Biochemist: The target is a bacterial DUF4142 domain-containing protein: MNKLVSLVILIVIYGGVYSYAQQSVDSMLFYPVDKKLEKAIYKTTKKHALFSYNIANITTPGFEPILYPEDQAELNAIIPNNSELREKVLLEHMSASMARNRNLQASYLSLYKKRFDTYRQIATIGKR

The starting nanobody, numbered sequentially along its chain, is: QVQLVESGGGSVQAGGSLRLSCAASGKNSNPFVTGWFRQAPGKEREGVAALIRRFDIIYYADSVKGRFTVSLDNAKNTVYLQMNSLKPEDTALYYCAAANSLRGRVFSESSYDYWGQGTQVTVSA

Predicted structure:
Amino acid sequence: MNKLVSLVILIVIYGGVYSYAQQSVDSMLFYPVDKKLEKAIYKTTKKHALFSYNIANITTPGFEPILYPEDQAELNAIIPNNSELREKVLLEHMSASMARNRNLQASYLSLYKKRFDTYRQIATIGKR
Amino acid sequence: QVQLVESGGGSVQAGGSLRLSCAASGKNSNPFVTGWFRQAPGKEREGVAALIRRFDIIYYADSVKGRFTVSLDNAKNTVYLQMNSLKPEDTALYYCAAANSLRGRVFSESSYDYWGQGTQVTVSA
């Protein structure tokens, strides 16, 4: 009878400690970094769509490329004064930017997966 | 098919604030671009700010950067223009405009298909 009561007390205490420890880890360190990473991944998805939109429309008369403010300065630095080269330079820049953005997104996704696997390992340990 | 209704205009003293609203209704009331324009007496209508919804990109005219802020309420299908630190030169009839695609420069009137009737903003010295 005392052994069964002692076992139940140990299970309740262990379960409570695990649940508290899991909440403390989540509240202390992982949440802000994971939110920044999620925002970065979302931004790279939007940039991919935007560069694709620009490429699809670059030959449309009167079209001006649409850019996020952070990307505008790089574009402004490469636009030639020669109107005959403008379209070619813009197309090459949009294609290169899209490729760089895809590589950046792949890096963010790899990091996000590593953090998710860490959380899963912590949760699995606590089930013991 | 889109109908635009501006509201929130009025009179304020210099340094004051106003928030304009542009409510969209009708079929296809989720435009690709929404722009704010203004026309002072005796002047040509000029672009103030614009929102490209799909990409969350906001443009501002240099004269209003840092003072004006655009935001969107998707649930109400309403675009807001928050105007802070108002100056007498901001006095104008303010219009919202929309288009289902961007055919040219974001501050060109010809890039927009639908226009509201305007709301007056008056800033006293």

Structural biologist: All structures and outcomes here are computed predictions, not measurements.

Biochemist: What does Phe32Asp + Phe55Tyr + Gly104Glu do to the nanobody?

Structural biologist: Phe32 in CDR1 rests on target Tyr53 and Ile66, and Gly104 in CDR3 grazes target Gly62. Phe55 in CDR2 lies against the target's helical Ala49, Leu50 and Tyr53, with a backbone hydrogen bond to Tyr68. Predicted binding is reduced, and no reliable complex emerges. Burying an aspartate against hydrophobic residues may be costly, though any of the substitutions could contribute.

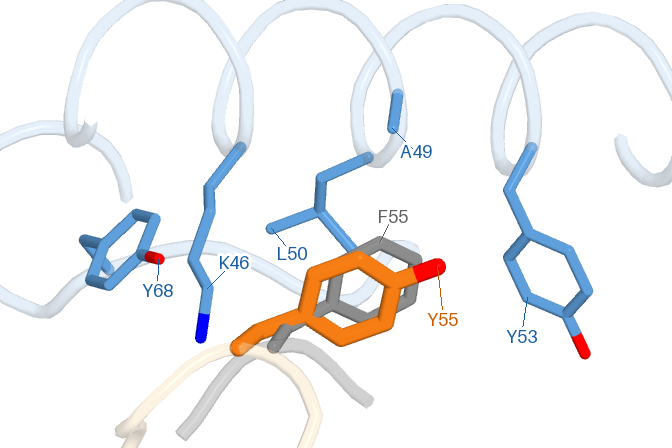
Phe55Tyr near target Ala49, Leu50 and Tyr53, with old side chains gray, new ones orange and target residues blue. Dashes in these pictures mark polar contacts in a single prediction; the text counts only contacts that most of the models share.

Biochemist: And Ile52Phe + Phe55Trp + Ile57Val, all in CDR2?

Structural biologist: Flanking Phe55, Ile52 touches target Ile66, and Ile57 touches target Leu50 and Tyr68. Predicted binding is improved, making this the current lead. Trp55 keeps the phenylalanine's contacts and adds Ile66, which Phe52 also meets but binder Leu102 largely leaves. Val57 lies on the target loop at Ile66, Leu67 and Tyr68. Together they probably cover this hydrophobic surface more fully.

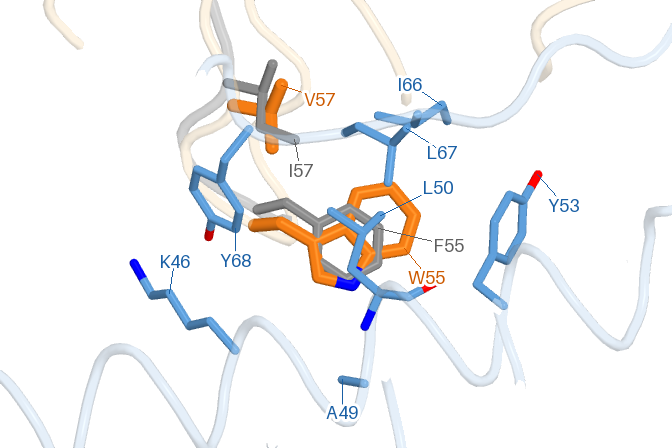
Phe55Trp + Ile57Val with target Leu50, Tyr53, Ile66, Leu67 and Tyr68.

Biochemist: What about Asp56Glu + Ile58Pro + Asn100His?

Structural biologist: Asp56 forms a salt bridge with target Lys46, while Ile58 and Asn100 have no persistent partner. The variant is predicted to strengthen binding and becomes the current lead. Glu56 keeps the bridge, Pro58 meets target Pro69, and His100 makes no lasting contact. Proline may add nonpolar contact and stiffen CDR2, but its share isn't isolated.

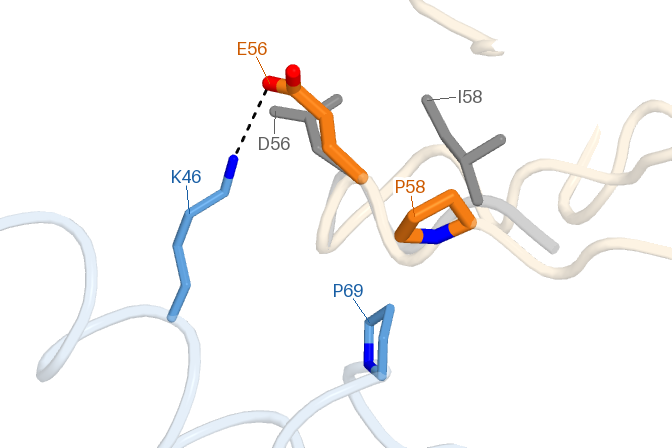
Asp56Glu + Ile58Pro with target Lys46 and Pro69.

Biochemist: How does Phe32Trp + Phe52Lys + Glu56Lys + Tyr59Phe fare?

Structural biologist: Both phenylalanines touch target Ile66, Glu56 pairs with target Lys46, and Tyr59 hydrogen-bonds to the backbone of target Leu67. Predicted binding is greatly reduced, with no dependable placement. Lys52 would bring charge to a hydrophobic contact, and Lys56 could repel Lys46.

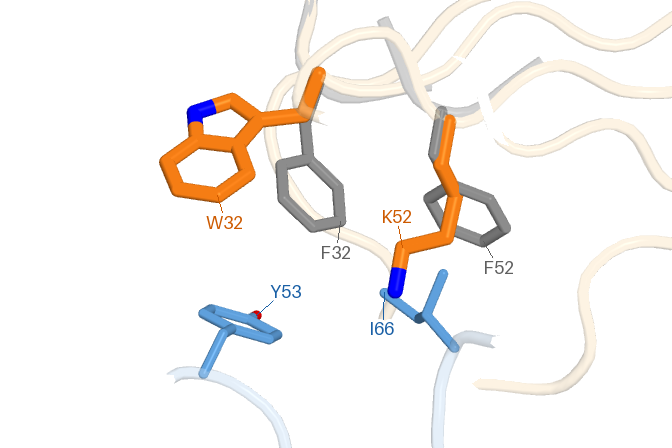
Phe32Trp + Phe52Lys laid onto the lead's pose, near target Tyr53 and Ile66.

Biochemist: And Phe52Ser + Glu56Phe + Tyr59Ser?

Structural biologist: These replace the same partners of target Ile66, Lys46 and Leu67. The combination is predicted to be very harmful, leaving the arrangement uncertain. Serine probably covers Ile66 poorly, and phenylalanine cannot form a salt bridge.

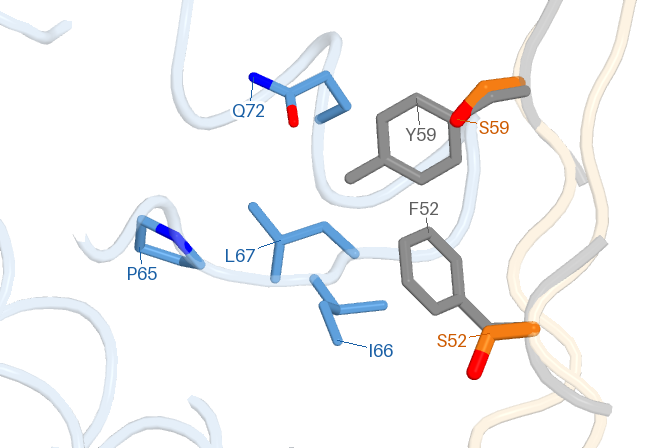
Tyr59Ser + Phe52Ser on the lead's pose, beside target Ile66 and Leu67.

Biochemist: What comes of Tyr59Asp + Ser101Glu + Gly104Arg + Arg105Pro?

Structural biologist: Tyr59 bonds to target Leu67, whereas these CDR3 residues have no stable contact in the current lead. The set is predicted to be helpful, and all four substitutions carry forward. Arg104 forms a salt bridge with target Glu64 and a hydrogen bond to its backbone, and binder Glu56 gains a hydrogen bond to target Tyr42. Asp59, Glu101 and Pro105 make no lasting contact, so the Leu67 bond appears dispensable. Arginine's long, positive side chain plausibly anchors CDR3, though it isn't tested alone.

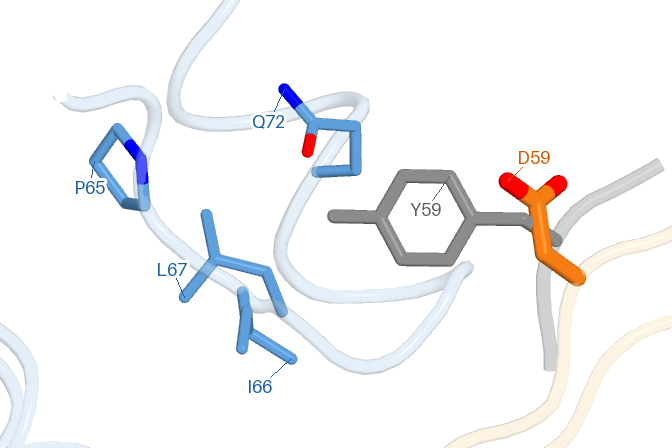
Tyr59Asp near target Pro65, Ile66, Leu67 and Gln72.

Biochemist: What happens with Arg54Ser + Trp55Phe + Leu102Arg?

Structural biologist: Arg54 makes a backbone hydrogen bond to target Lys46, Trp55 spans the target's helix and loop, and Leu102 brushes target Tyr53 and Ile66. This variant is predicted to weaken binding, so the current lead stays. Ser54 keeps the backbone bond, Glu56 regains a salt bridge with Lys46, and Val57 reaches target Leu50. Phe55 loses Ile66, however, and Arg102 meets Ile66 and the Glu64 backbone while Arg104 loses its bond to that backbone. The smaller ring and competition between arginines may outweigh the gains.

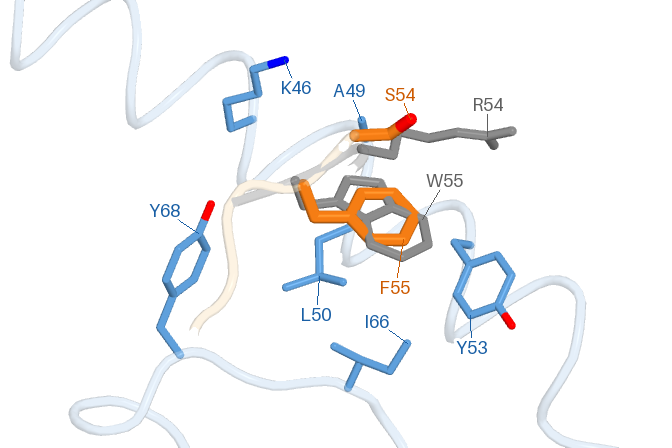
Trp55Phe + Arg54Ser with target Lys46, Leu50, Tyr53 and Ile66.

Biochemist: And Phe52Val + Glu56Ile + Val57Leu + Pro58Lys?

Structural biologist: Phe52, Val57 and Pro58 line the target loop from Ile66 to Pro69, and Glu56 bonds to target Tyr42. Predicted binding falls sharply, without a trustworthy complex. Isoleucine cannot make that bond, and the other substitutions may spoil the fit along the loop.

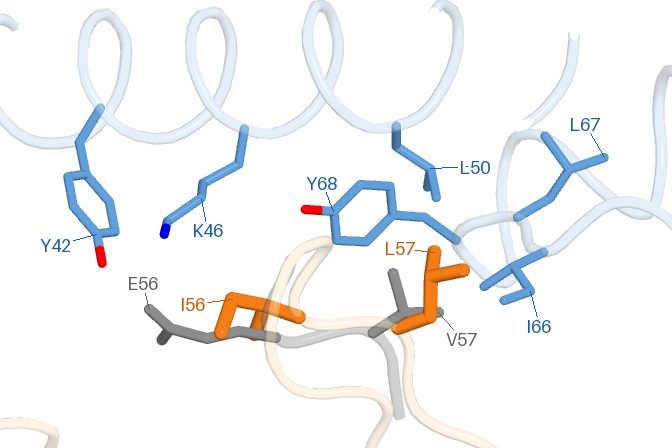
Val57Leu + Glu56Ile on the lead's pose, near target Tyr42, Ile66 and Tyr68.

Biochemist: How about Trp55Phe + His100Asn + Arg104Gly + Phe107Leu?

Structural biologist: Trp55 covers the target's hydrophobic patch and Arg104 holds target Glu64, while His100 and Phe107 lack regular partners. Predicted binding is much reduced, and the nanobody's placement is unclear. Losing the salt bridge along with some ring surface may matter, although the starting design docks with both Phe55 and Gly104.

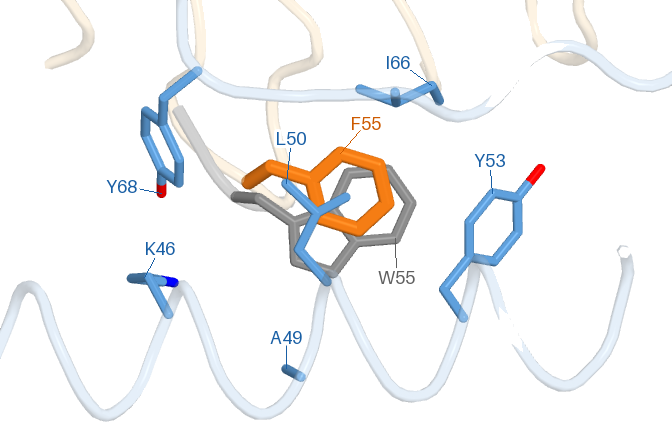
Trp55Phe on the lead's pose, near target Leu50, Tyr53 and Ile66.

Biochemist: What does Phe52Met + Trp55Ser + Pro58Leu do?

Structural biologist: The outgoing residues touch target Ile66, the patch around Leu50, and Pro69, respectively. A large loss of binding is predicted, with no convincing pose. Serine would leave much of that patch uncovered, and leucine may loosen CDR2.

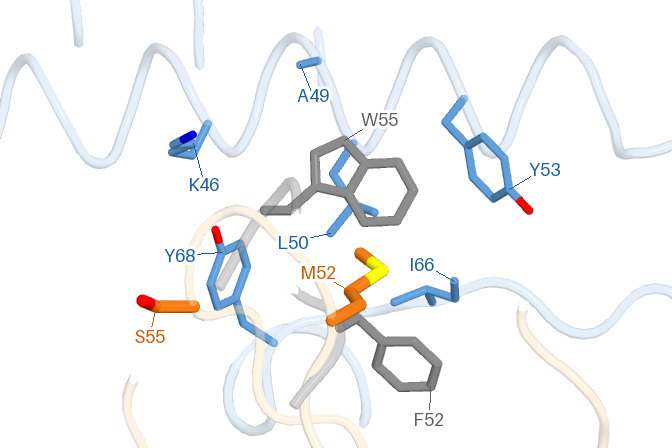
Trp55Ser + Phe52Met on the lead's pose, near target Leu50, Tyr53 and Ile66.

Biochemist: And Glu56Ile + Pro58Leu + Arg104Tyr?

Structural biologist: Those positions meet target Tyr42, Pro69 and Glu64, in that order. The variant is predicted to weaken binding severely and has no clear docking position. Removing charged partners on both sides of the hydrophobic patch is a likely cause.

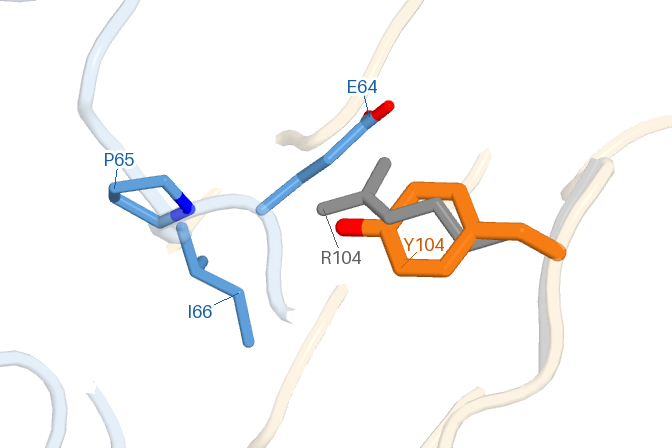
Arg104Tyr on the lead's pose, beside target Glu64, Pro65 and Ile66.

Biochemist: What about Phe32Met + Glu56Asp + Arg104Asn?

Structural biologist: Phe32 rests on target Ile66, while Glu56 and Arg104 bond to target Tyr42 and Glu64. Predicted binding is strongly reduced, and no geometry can be trusted. Asparagine lacks arginine's charge and reach. Aspartate serves in earlier leads, but may be too short for Tyr42.

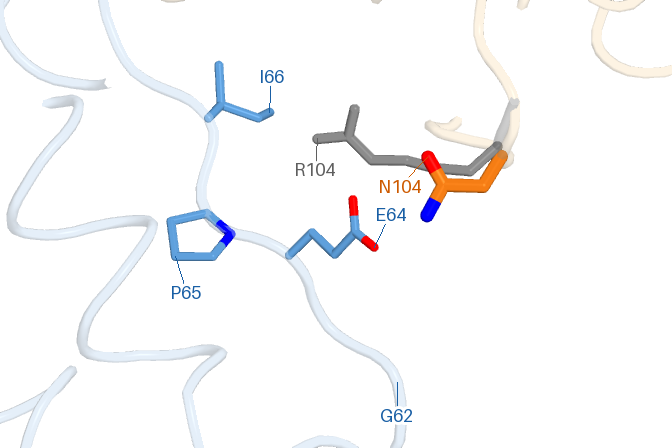
Arg104Asn on the lead's pose, near target Gly62 and Glu64.

Biochemist: And Glu56Arg + Pro58Asn + Arg104Asp?

Structural biologist: Again the old residues meet target Tyr42, Pro69 and Glu64. This is predicted to be highly harmful, yielding no credible complex. The charge reversals could set Arg56 against target Lys46 and Asp104 against Glu64.

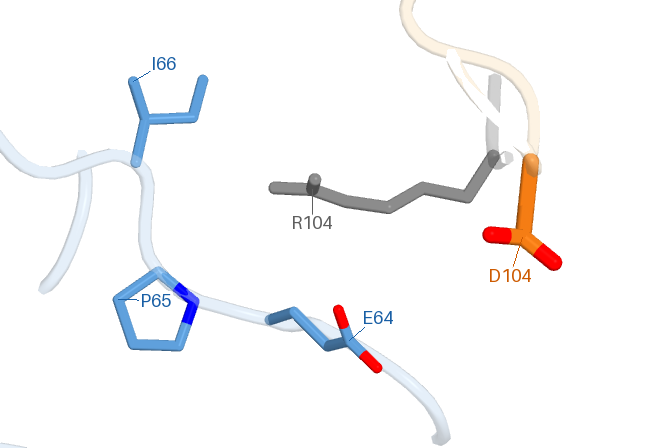
Arg104Asp on the lead's pose, beside target Glu64 and Pro65.

Biochemist: How does Trp55Gly + Leu102Phe + Arg104Tyr turn out?

Structural biologist: Trp55 sits on the target's hydrophobic patch, Leu102 skims it, and Arg104 pairs with target Glu64. Predicted binding drops steeply, leaving the pose unresolved. Aromatic rings in CDR3 apparently cannot make up for removing the tryptophan and the salt bridge.

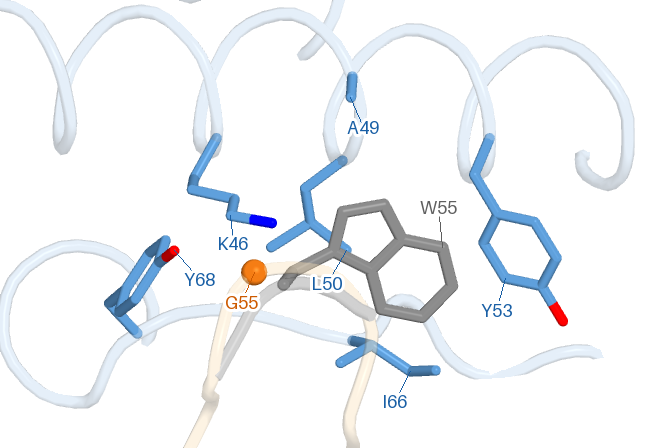
Trp55Gly on the lead's pose, near target Ala49, Leu50 and Tyr53.

Biochemist: And Phe52Ile + Trp55Phe + Val57Leu + Arg104Gly?

Structural biologist: The CDR2 trio converges on target Ile66, and Arg104 engages target Glu64. Much weaker binding is predicted, with no reliable arrangement. Apart from Leu57, these restore starting residues, so the contacts don't fully explain the size of the loss.

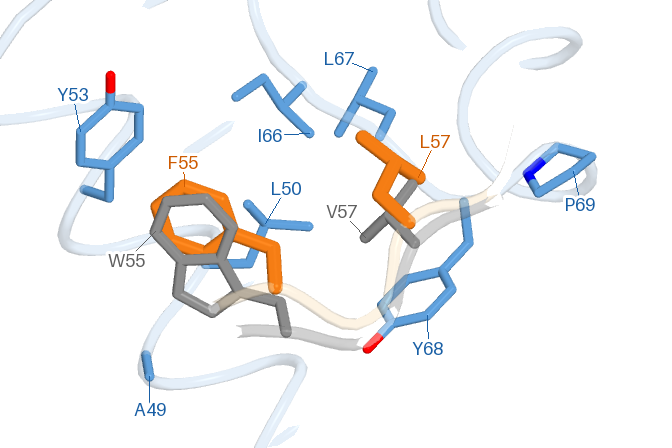
Trp55Phe + Val57Leu on the lead's pose, near target Leu50, Ile66 and Tyr68.

Biochemist: What about Glu56Arg + Leu102Tyr + Arg104Lys?

Structural biologist: Glu56 bonds to target Tyr42, Leu102 lightly touches target Tyr53 and Ile66, and Arg104 holds target Glu64. Predicted binding is greatly reduced, and the complex is poorly defined. Lysine keeps the positive charge but may not reproduce arginine's hydrogen bonding, while Arg56 could repel target Lys46.

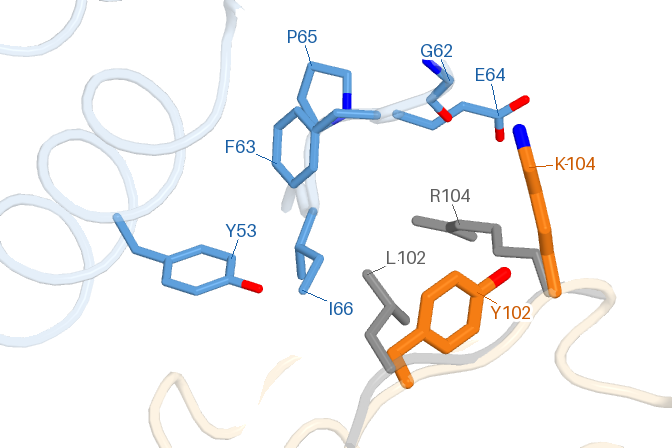
Arg104Lys + Leu102Tyr on the lead's pose, near target Tyr53, Glu64 and Ile66.

Biochemist: Which design is best overall?

Structural biologist: The current lead, carrying Ile52Phe + Phe55Trp + Asp56Glu + Ile57Val + Ile58Pro + Tyr59Asp + Asn100His + Ser101Glu + Gly104Arg + Arg105Pro. Its predicted binding is far better than the starting design's, with moderate confidence in the interface.

Its sequence is: QVQLVESGGGSVQAGGSLRLSCAASGKNSNPFVTGWFRQAPGKEREGVAALFRRWEVPDYADSVKGRFTVSLDNAKNTVYLQMNSLKPEDTALYYCAAAHELRRPVFSESSYDYWGQGTQVTVSA

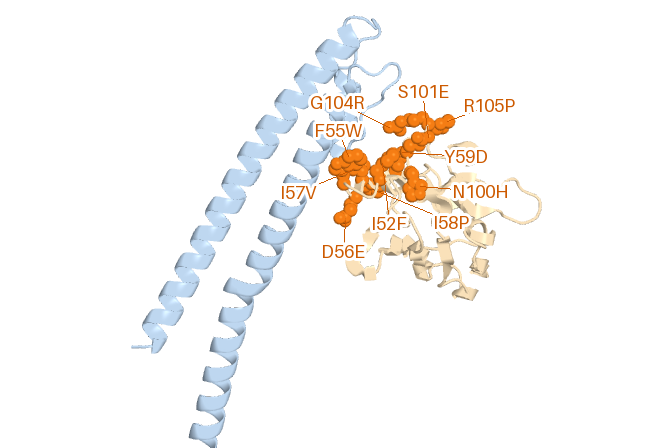
The final complex, target pale blue and binder pale orange, with side chains that differ from the start as orange spheres.

Biochemist: So what does this target want from a binder?

Structural biologist: The predictions favor hydrophobic cover with polar anchors on either side. Binder Trp55 spans target Ala49, Leu50, Tyr53 and Ile66, aromatic residues at 32 and 52 also meet Ile66, and compact Val57 and Pro58 follow the target loop to Pro69. Backbone hydrogen bonds join binder 54 and 55 to target Lys46 and Tyr68. The favored anchors are glutamate at 56, near target Tyr42 and Lys46, and arginine at 104, facing target Glu64.

The predictions argue against shrinking residue 55, putting polar or charged side chains at 32 or 52, and removing or reversing either anchor's charge. Since substitutions always come in groups, each single-position preference remains an inference.